A single tryptophan marks this site on ComK from *Amedibacillus dolichus*, the competence protein that serves as the target. It sits on a helix with phenylalanine, alanine, leucine and glutamate close by, and neighbouring strands and a loop add more hydrophobic side chains and a lysine. The binder is a nanobody. All structures and outcomes here are computed, not measured: each effect rests on how a structure prediction model scores the interface.

Target sequence: MIYWIKSSDYQTSAIIMKKEGSVKLENMSPLQFLDAWCLEYGSTYEGRKRALQKHLQITQKVPILISEQTKDFMFPTCAIHCEGCIWINYRFVEEVKRKEAKTLVRFFDDSVLLLDTDIRSIRRELKICERYLAFLRFA
Starting nanobody sequence: EVQLVESGGGLVQAGGSLRLSCVASGINRNLFYLAWYRQPPGNERDWVATIITGLTKYADSVKGRFTVSRDNAKNTLYLQMNSLEPEDTATYYCWDFLRNIWGQGTLVTVSS

Modelled complex:
Amino acid sequence: MIYWIKSSDYQTSAIIMKKEGSVKLENMSPLQFLDAWCLEYGSTYEGRKRALQKHLQITQKVPILISEQTKDFMFPTCAIHCEGCIWINYRFVEEVKRKEAKTLVRFFDDSVLLLDTDIRSIRRELKICERYLAFLRFA
Amino acid sequence: EVQLVESGGGLVQAGGSLRLSCVASGINRNLFYLAWYRQPPGNERDWVATIITGLTKYADSVKGRFTVSRDNAKNTLYLQMNSLEPEDTATYYCWDFLRNIWGQGTLVTVSS
């Protein structure tokens, strides 16, 4: 179970937070990992991105639905070129709340991620994921 | 219930070659993200090579000498090691990222 992904080593490597703890993927950027993960379910990063963009009219910070079967759905906290960008898995988010000047994301196992990103931006991404999943159930 | 078993380690002269195998059992699907690590005696475990769908990656110390590959029909990961050096002496482990499991390791000793 993957909770979130961030870049390391100037975006040439990835740190992946799993339920059991974090691991580093050497020489594997977050985008390379997301693309390979999409490929395991018969799509690509770009294909998933474009499908959501066309259906929901979203142009920036586009969430990536990895698989309709597993519901793994990764959304970025900021522009994907930003070193501080974290990809969060909508599948495991239980609650998002303001904590002082930061945003706290709580997962179903009560683990937490503290973000500098404005809570309204995170809530926007959650709503986009929710809308897209609802659309696919209609289709 | 998923197990990884490495084999093919042994004693080899410098300049020689070995092929390591990592067999995955208890799996009905292709392996997603597999890596080789090695642990030299008395040292930390170091990354060696990765194979994932569409990509292979190597540590700088082994580029051009080592080749990672897999046989999905046999659920087997391979590490072909050529031009071995004494510094390659280590216990070699395979790792499945998705399941977060390691094999027991296979010892490679390169004599000068």

Residues are numbered sequentially along each chain. The tryptophan is the target's Trp37. In the starting model, the binder's Phe32 (CDR1) lies against the target's Phe33, Ala36, Trp37 and Glu40, while its Phe97 (CDR3) covers the strands around Lys18, Val23 and Leu25. This starting nanobody is the first parent sequence. A variant replaces it only when predicted to be better.

## Variant 1: Y33V and K57Y

This variant joins two replacements, Y33V in CDR1 and K57Y in CDR2. Together they are predicted to be neutral, and the parent sequence stays. Tyr33 packs against the target's Leu25, whereas Val33 only grazes Leu25 and Phe33. The Lys57 side chain hydrogen-bonds to the backbone of the target's Asn27; Tyr57 gives that up and rests on Met28 instead. Nearby, the binder's Thr53 gains a hydrogen bond to the backbone of Ala36, while Leu55 loses Met28. Gains and losses may roughly cancel, but the two replacements cannot be separated.

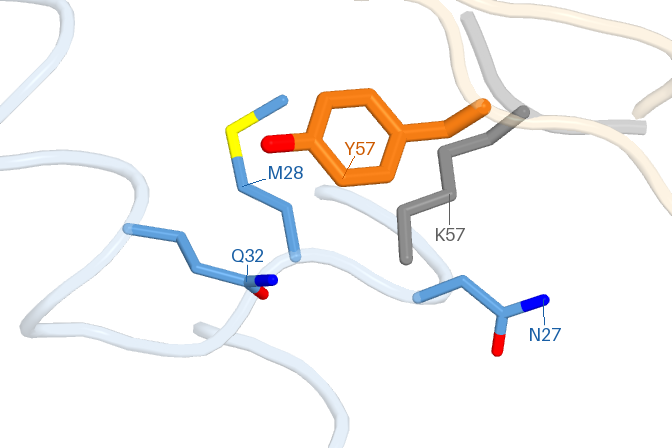
K57Y in close-up, with the old side chain in gray, the new one in orange and the target's Asn27, Met28 and Gln32 in blue. In every panel, a dashed line is a polar contact in that particular model; the description keeps to bonds found in a majority of the models.

## Variant 2: F32L

F32L, in CDR1, is predicted to be strongly deleterious, so the parent sequence is kept. Phe32 spreads over the target's Phe33, Ala36, Trp37 and Glu40. With Leu32 the model no longer settles on a reliable placement, so there are no new contacts to compare. Leucine is also hydrophobic, but it is smaller and has no aromatic ring, which probably leaves this patch less well covered.

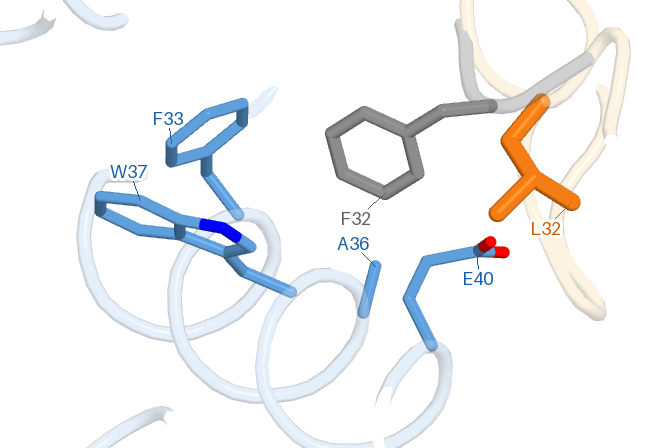
F32L, with the variant laid onto the earlier design's pose, near the target's Phe33, Ala36, Trp37 and Glu40.

## Variant 3: Y58N

The replacement Y58N, in CDR2, underperforms the parent sequence in silico and is not carried forward. Tyr58 makes only slight contact with the target's Asn27, and Asn58 does the same. The listed contacts therefore do not explain the decline.

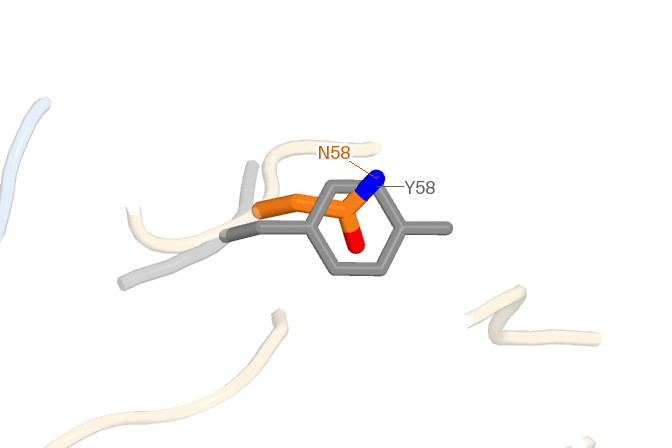
Y58N in CDR2, where no target residue is close enough to be drawn.

## Variant 4: Y33N

Y33N returns to the CDR1 position that carried valine in the first variant. Here the modelled interface deteriorates sharply, and the parent sequence remains. Tyr33 packs against the target's Leu25; once asparagine takes its place, the predicted pose becomes unreliable. A likely reason is polarity: asparagine is a poor partner for leucine, whereas valine, tolerated alongside K57Y, is at least hydrophobic.

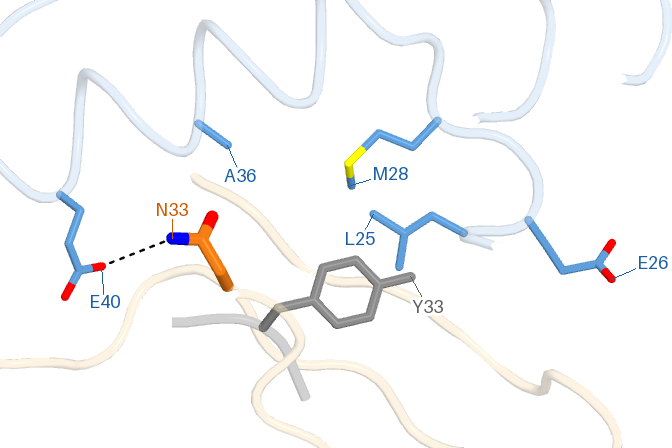
Y33N in CDR1, with the target's Leu25, Glu26, Met28, Ala36 and Glu40.

## Variant 5: F32N

F32N puts a small polar side chain where Phe32 meets the helix. It is predicted to be strongly deleterious, and the parent sequence stands. The phenylalanine's contacts with the target's Phe33, Ala36, Trp37 and Glu40 have no dependable replacement, because the model finds no trustworthy pose. Asparagine probably cannot make up for the lost hydrophobic surface.

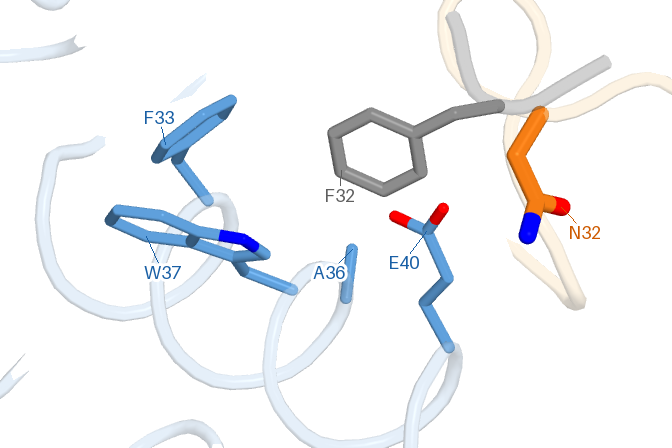
F32N in CDR1, with the target's Phe33, Ala36, Trp37 and Glu40.

## Variant 6: L98F

L98F, in CDR3, outperforms the parent sequence in silico and becomes the new parent. Leu98 merely brushes the target's Lys18. Phe98 instead packs against Ile2 and Trp37, bringing an aromatic side chain to the tryptophan. The larger hydrophobic surface is the likely source of the gain.

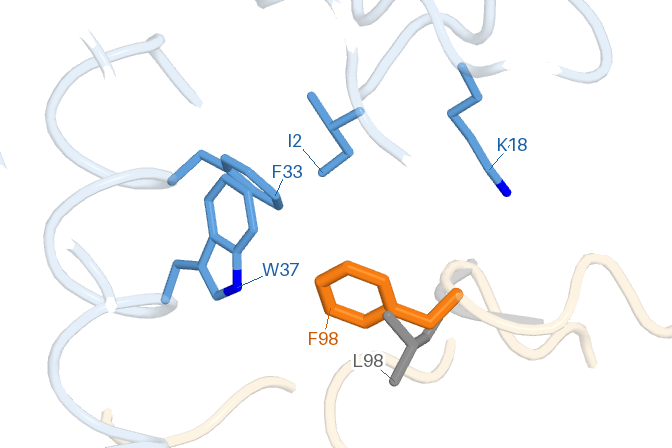
L98F in CDR3, with the target's Ile2, Lys18, Phe33 and Trp37.

## Variant 7: F32M

F32M, now tested beside Phe98, is predicted to be deleterious, and the parent sequence does not change. Phe32 still covers the target's Phe33, Ala36, Trp37 and Glu40, but Met32 keeps only a light touch on Glu40. Methionine is hydrophobic and flexible, yet in this setting it seems not to replace the broad contact of the ring.

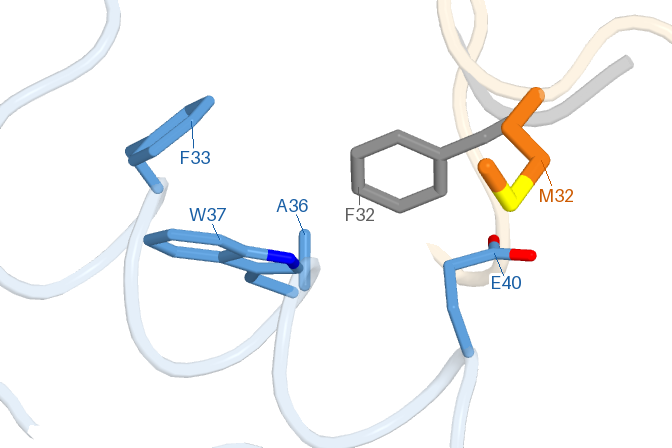
F32M in CDR1, with the target's Phe33, Ala36, Trp37 and Glu40.

## Variant 8: F32M, Y33F and T53P

Three replacements arrive together: F32M and Y33F in CDR1, and T53P in CDR2. The modelled interface deteriorates greatly, so none is carried forward. Met32 packs on the target's Leu39 and Glu40 and gains a backbone hydrogen bond to Glu40. Phe33 keeps the contacts Tyr33 has in this parent, with the target's Leu25, Met28 and Phe33. Pro53 stays on Leu39 but loses threonine's hydrogen bond to Glu40. Phe98 gains Phe33, Ala36 and Glu40, while Trp95 loses Val23. These mixed changes do not account for so large a drop, nor show which replacement causes it.

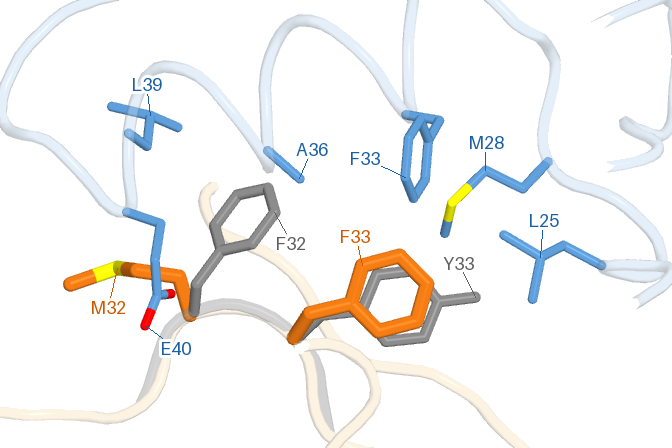
F32M and Y33F, with the old binder laid onto the new pose, near the target's Leu25, Met28, Phe33, Ala36, Leu39 and Glu40.

## Variant 9: F32L, Y33F and Y58N

This variant combines F32L and Y33F in CDR1 with Y58N in CDR2. It falls far below the parent sequence in silico, and the parent is retained. Leu32 only skims the target's Glu40, while Phe33 again keeps Tyr33's contacts and Asn58 still just reaches Asn27. The binder's Arg29 gains a salt bridge with Glu40, and Phe98 gains Phe33. Against that, Trp47 loses Asn27, Thr53 loses its hydrogen bond to Glu40, and Leu55 loses Met28. Reduced contact at position 32 may contribute, but the effects are not isolated.

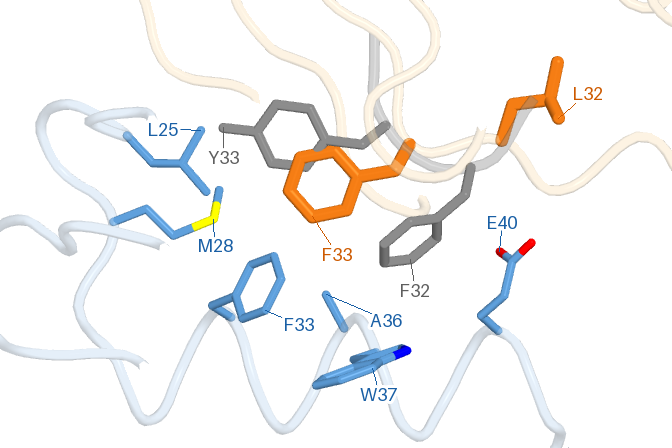
Y33F and F32L in CDR1, with the target's Leu25, Met28, Phe33, Ala36, Trp37 and Glu40.

## Variant 10: F32K, F97A and N100E

F32K in CDR1 is joined by F97A and N100E in CDR3. The trio is predicted to be strongly deleterious, leaving the parent sequence in place. Phe97 is a major anchor, packed among the target's Ile2, Ile16, Lys18, Val23, Leu25 and Phe33, with a backbone hydrogen bond to Lys18. Asn100 only grazes Lys18 and Glu20. No reliable pose remains after the changes. Removing two large aromatic side chains at once is a plausible cause, though the share of each replacement is unknown.

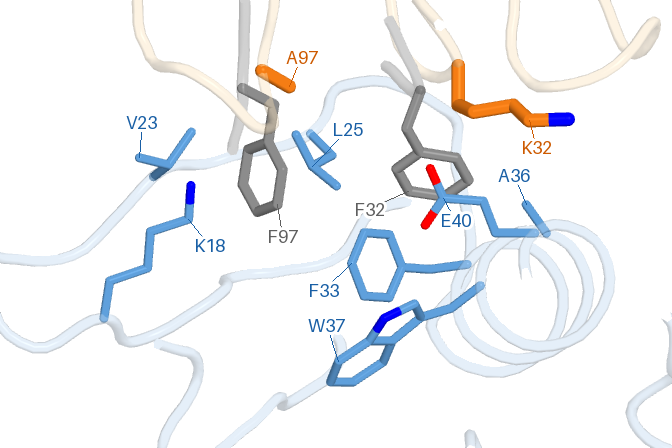
F97A and F32K, with the target's Lys18, Val23, Leu25, Phe33, Ala36, Trp37 and Glu40.

## Variant 11: Y33F and I52A

Y33F in CDR1 is paired with I52A in CDR2. The modelled interface improves, and both replacements enter the new parent sequence. Phe33 holds the same target residues as Tyr33: Leu25, Met28 and Phe33. Ala52 is left with a faint contact to Ala36, where Ile52 packed on both Met28 and Ala36. Phe98 gains the target's Phe33, but Phe32 loses Ala36 and Trp37, and Leu55 loses Gln32. More contacts vanish than appear, so they do not explain the benefit.

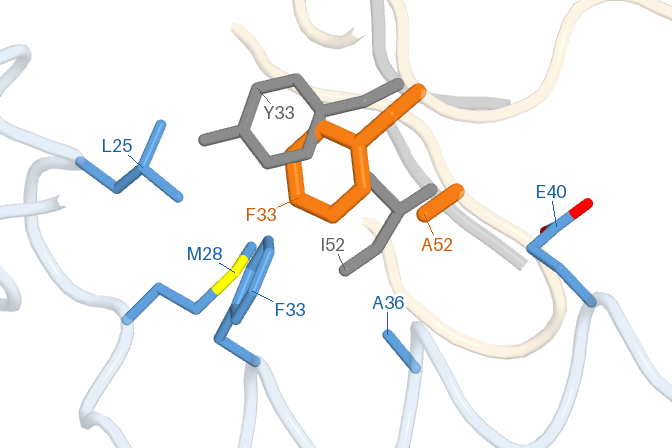
Y33F and I52A, with the target's Leu25, Met28, Phe33, Ala36 and Glu40.

## Variant 12: L31V

L31V, in CDR1, is predicted to be neutral, and the parent sequence is unchanged. Neither Leu31 nor Val31 holds a steady contact with the target. Exchanging one hydrophobic side chain for a slightly smaller one away from the interface would be expected to matter little.

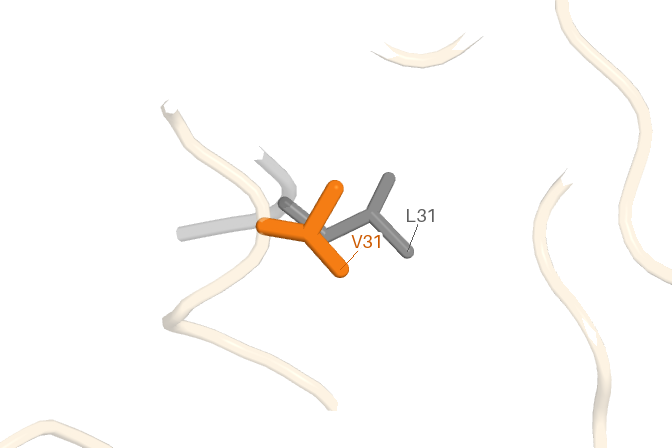
L31V in CDR1, where no target residue is close enough to be drawn.

## Variant 13: F32M, T53P and R99N

F32M and T53P appear together again, now with R99N in CDR3. This variant outperforms the parent sequence in silico, and all three replacements are carried forward. Phe32 packs only on Glu40 in this parent, and Met32 keeps that contact. Pro53 packs on Ala36, Leu39 and Glu40, where Thr53 had only Leu39. Asn99 lightly touches Lys18, which Arg99 did not steadily contact. The binder's Phe33 gains Trp37 but loses Leu25 and Met28, and Phe98 loses the target's Phe33. The broader contact of Pro53 may help. Methionine and proline fared badly in variant 8, which had Ile52 and Arg99, so context appears to matter.

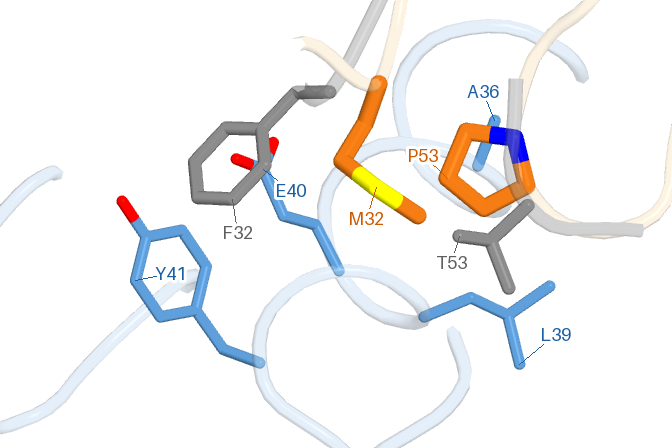
T53P and F32M, with the target's Ala36, Leu39, Glu40 and Tyr41.

## Variant 14: F97I

F97I tests the CDR3 anchor on its own. It is predicted to be deleterious, so the parent sequence persists. Ile97 keeps the backbone hydrogen bond to Lys18 and the packing on Leu25, but loses Ile2, Ile16, Val23, Phe33 and the packing on Lys18. Phe98 gains the target's Phe33, while Lys57 loses its hydrogen bond to the backbone of Asn27. Isoleucine is hydrophobic too, but probably too small to fill the phenylalanine's place.

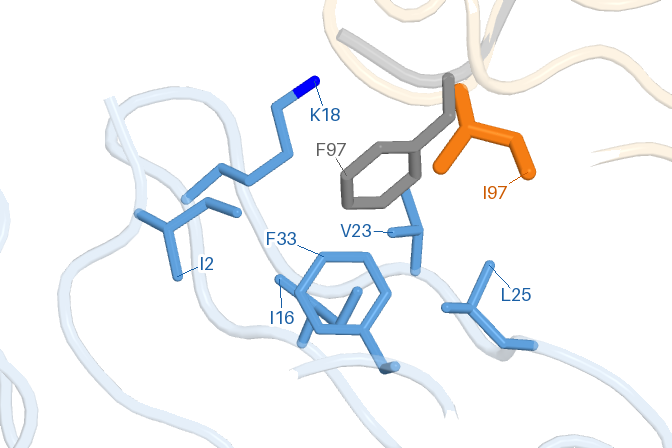
F97I in CDR3, with the target's Ile2, Ile16, Lys18, Val23, Leu25 and Phe33.

## Variant 15: N99P

With N99P, in CDR3, the modelled interface deteriorates, and the parent sequence is kept. Pro99 touches Lys18 as lightly as Asn99 does. The differences lie elsewhere: Pro53 loses Glu40, Lys57 loses its hydrogen bond to Asn27, and Phe98 loses Ile2, while the binder's Phe33 gains Met28. Proline's rigidity may disturb the loop, though the contacts cannot prove it.

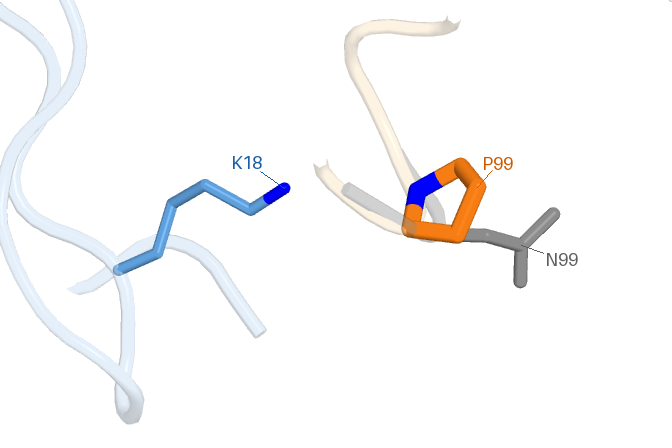
N99P in CDR3, with the target's Lys18.

## Variant 16: G54Y

G54Y, in CDR2, is predicted to be strongly deleterious and leaves the parent sequence as it was. Gly54 just meets the target's Leu39. Once tyrosine is there, the model offers no dependable pose. Glycine has no side chain beyond a hydrogen, so the likely problem is bulk.

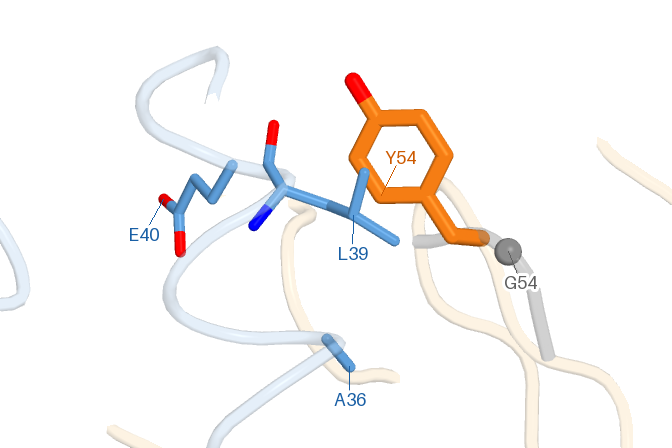
G54Y, with the variant laid onto the earlier design's pose, near the target's Ala36, Leu39 and Glu40.

## Variant 17: F98I

F98I falls far short of the parent sequence in silico and is not adopted. Phe98 packs on Ile2 and Trp37; Ile98 loses both, packing on the target's Phe33 and forming a backbone hydrogen bond to Lys18. The binder's Phe33 also gains Glu40. These gains do not compensate, probably because the aromatic surface beside Trp37 is gone.

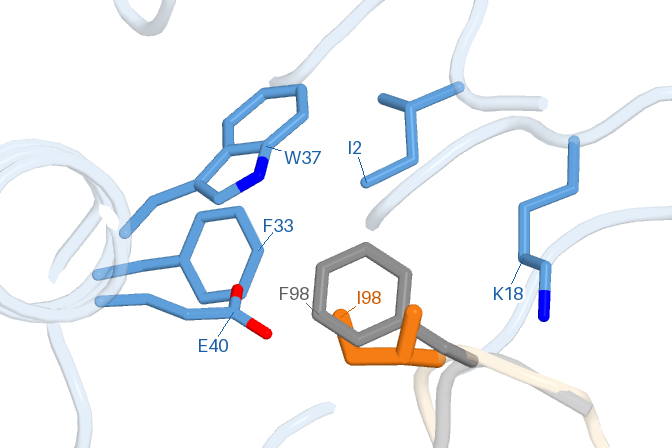
F98I in CDR3, with the target's Ile2, Lys18, Phe33, Trp37 and Glu40.

## The final sequence

The best design overall is the parent sequence left standing after variant 13. It carries F32M, Y33F, I52A, T53P, L98F and R99N, and is predicted to be far better than the starting nanobody.

Final nanobody sequence: EVQLVESGGGLVQAGGSLRLSCVASGINRNLMFLAWYRQPPGNERDWVATIAPGLTKYADSVKGRFTVSRDNAKNTLYLQMNSLEPEDTATYYCWDFFNNIWGQGTLVTVSS

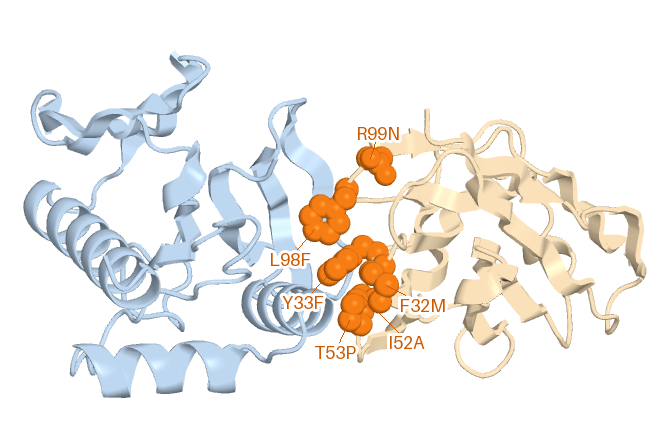
The whole final complex, with the target in pale blue, the binder in pale orange and the side chains that differ from the start as orange spheres.

## What this target wants from a binder

The predictions favor aromatic side chains at two neighbouring CDR3 positions. Phe97 fills the hydrophobic strand surface around Leu25, and isoleucine is a weaker substitute. Phe98 meets Ile2 and Trp37; both leucine and isoleucine do worse there.

In CDR1, position 33 favors a hydrophobic side chain and disfavors asparagine. Phenylalanine serves in the final design, although it arrived with I52A. Position 32 depends on context: leucine and asparagine fail in the early parent and methionine alone is worse, yet methionine is accepted alongside T53P and R99N.

In CDR2, Pro53 covers Ala36, Leu39 and Glu40 in the final model, but its own contribution is not isolated. Gly54 is best kept small. Lys57 reaches the backbone of Asn27, a useful but perhaps dispensable contact, since K57Y with Y33V was neutral. Tyr58 is better kept, for reasons the contacts do not show.

Charge has a place at the helix: in the final model, the binder's Arg29 forms a salt bridge with Glu40 and a hydrogen bond to Tyr41, though no variant tests it directly. The main things to avoid are small or polar replacements at the aromatic anchors, bulk at position 54 and proline at position 99.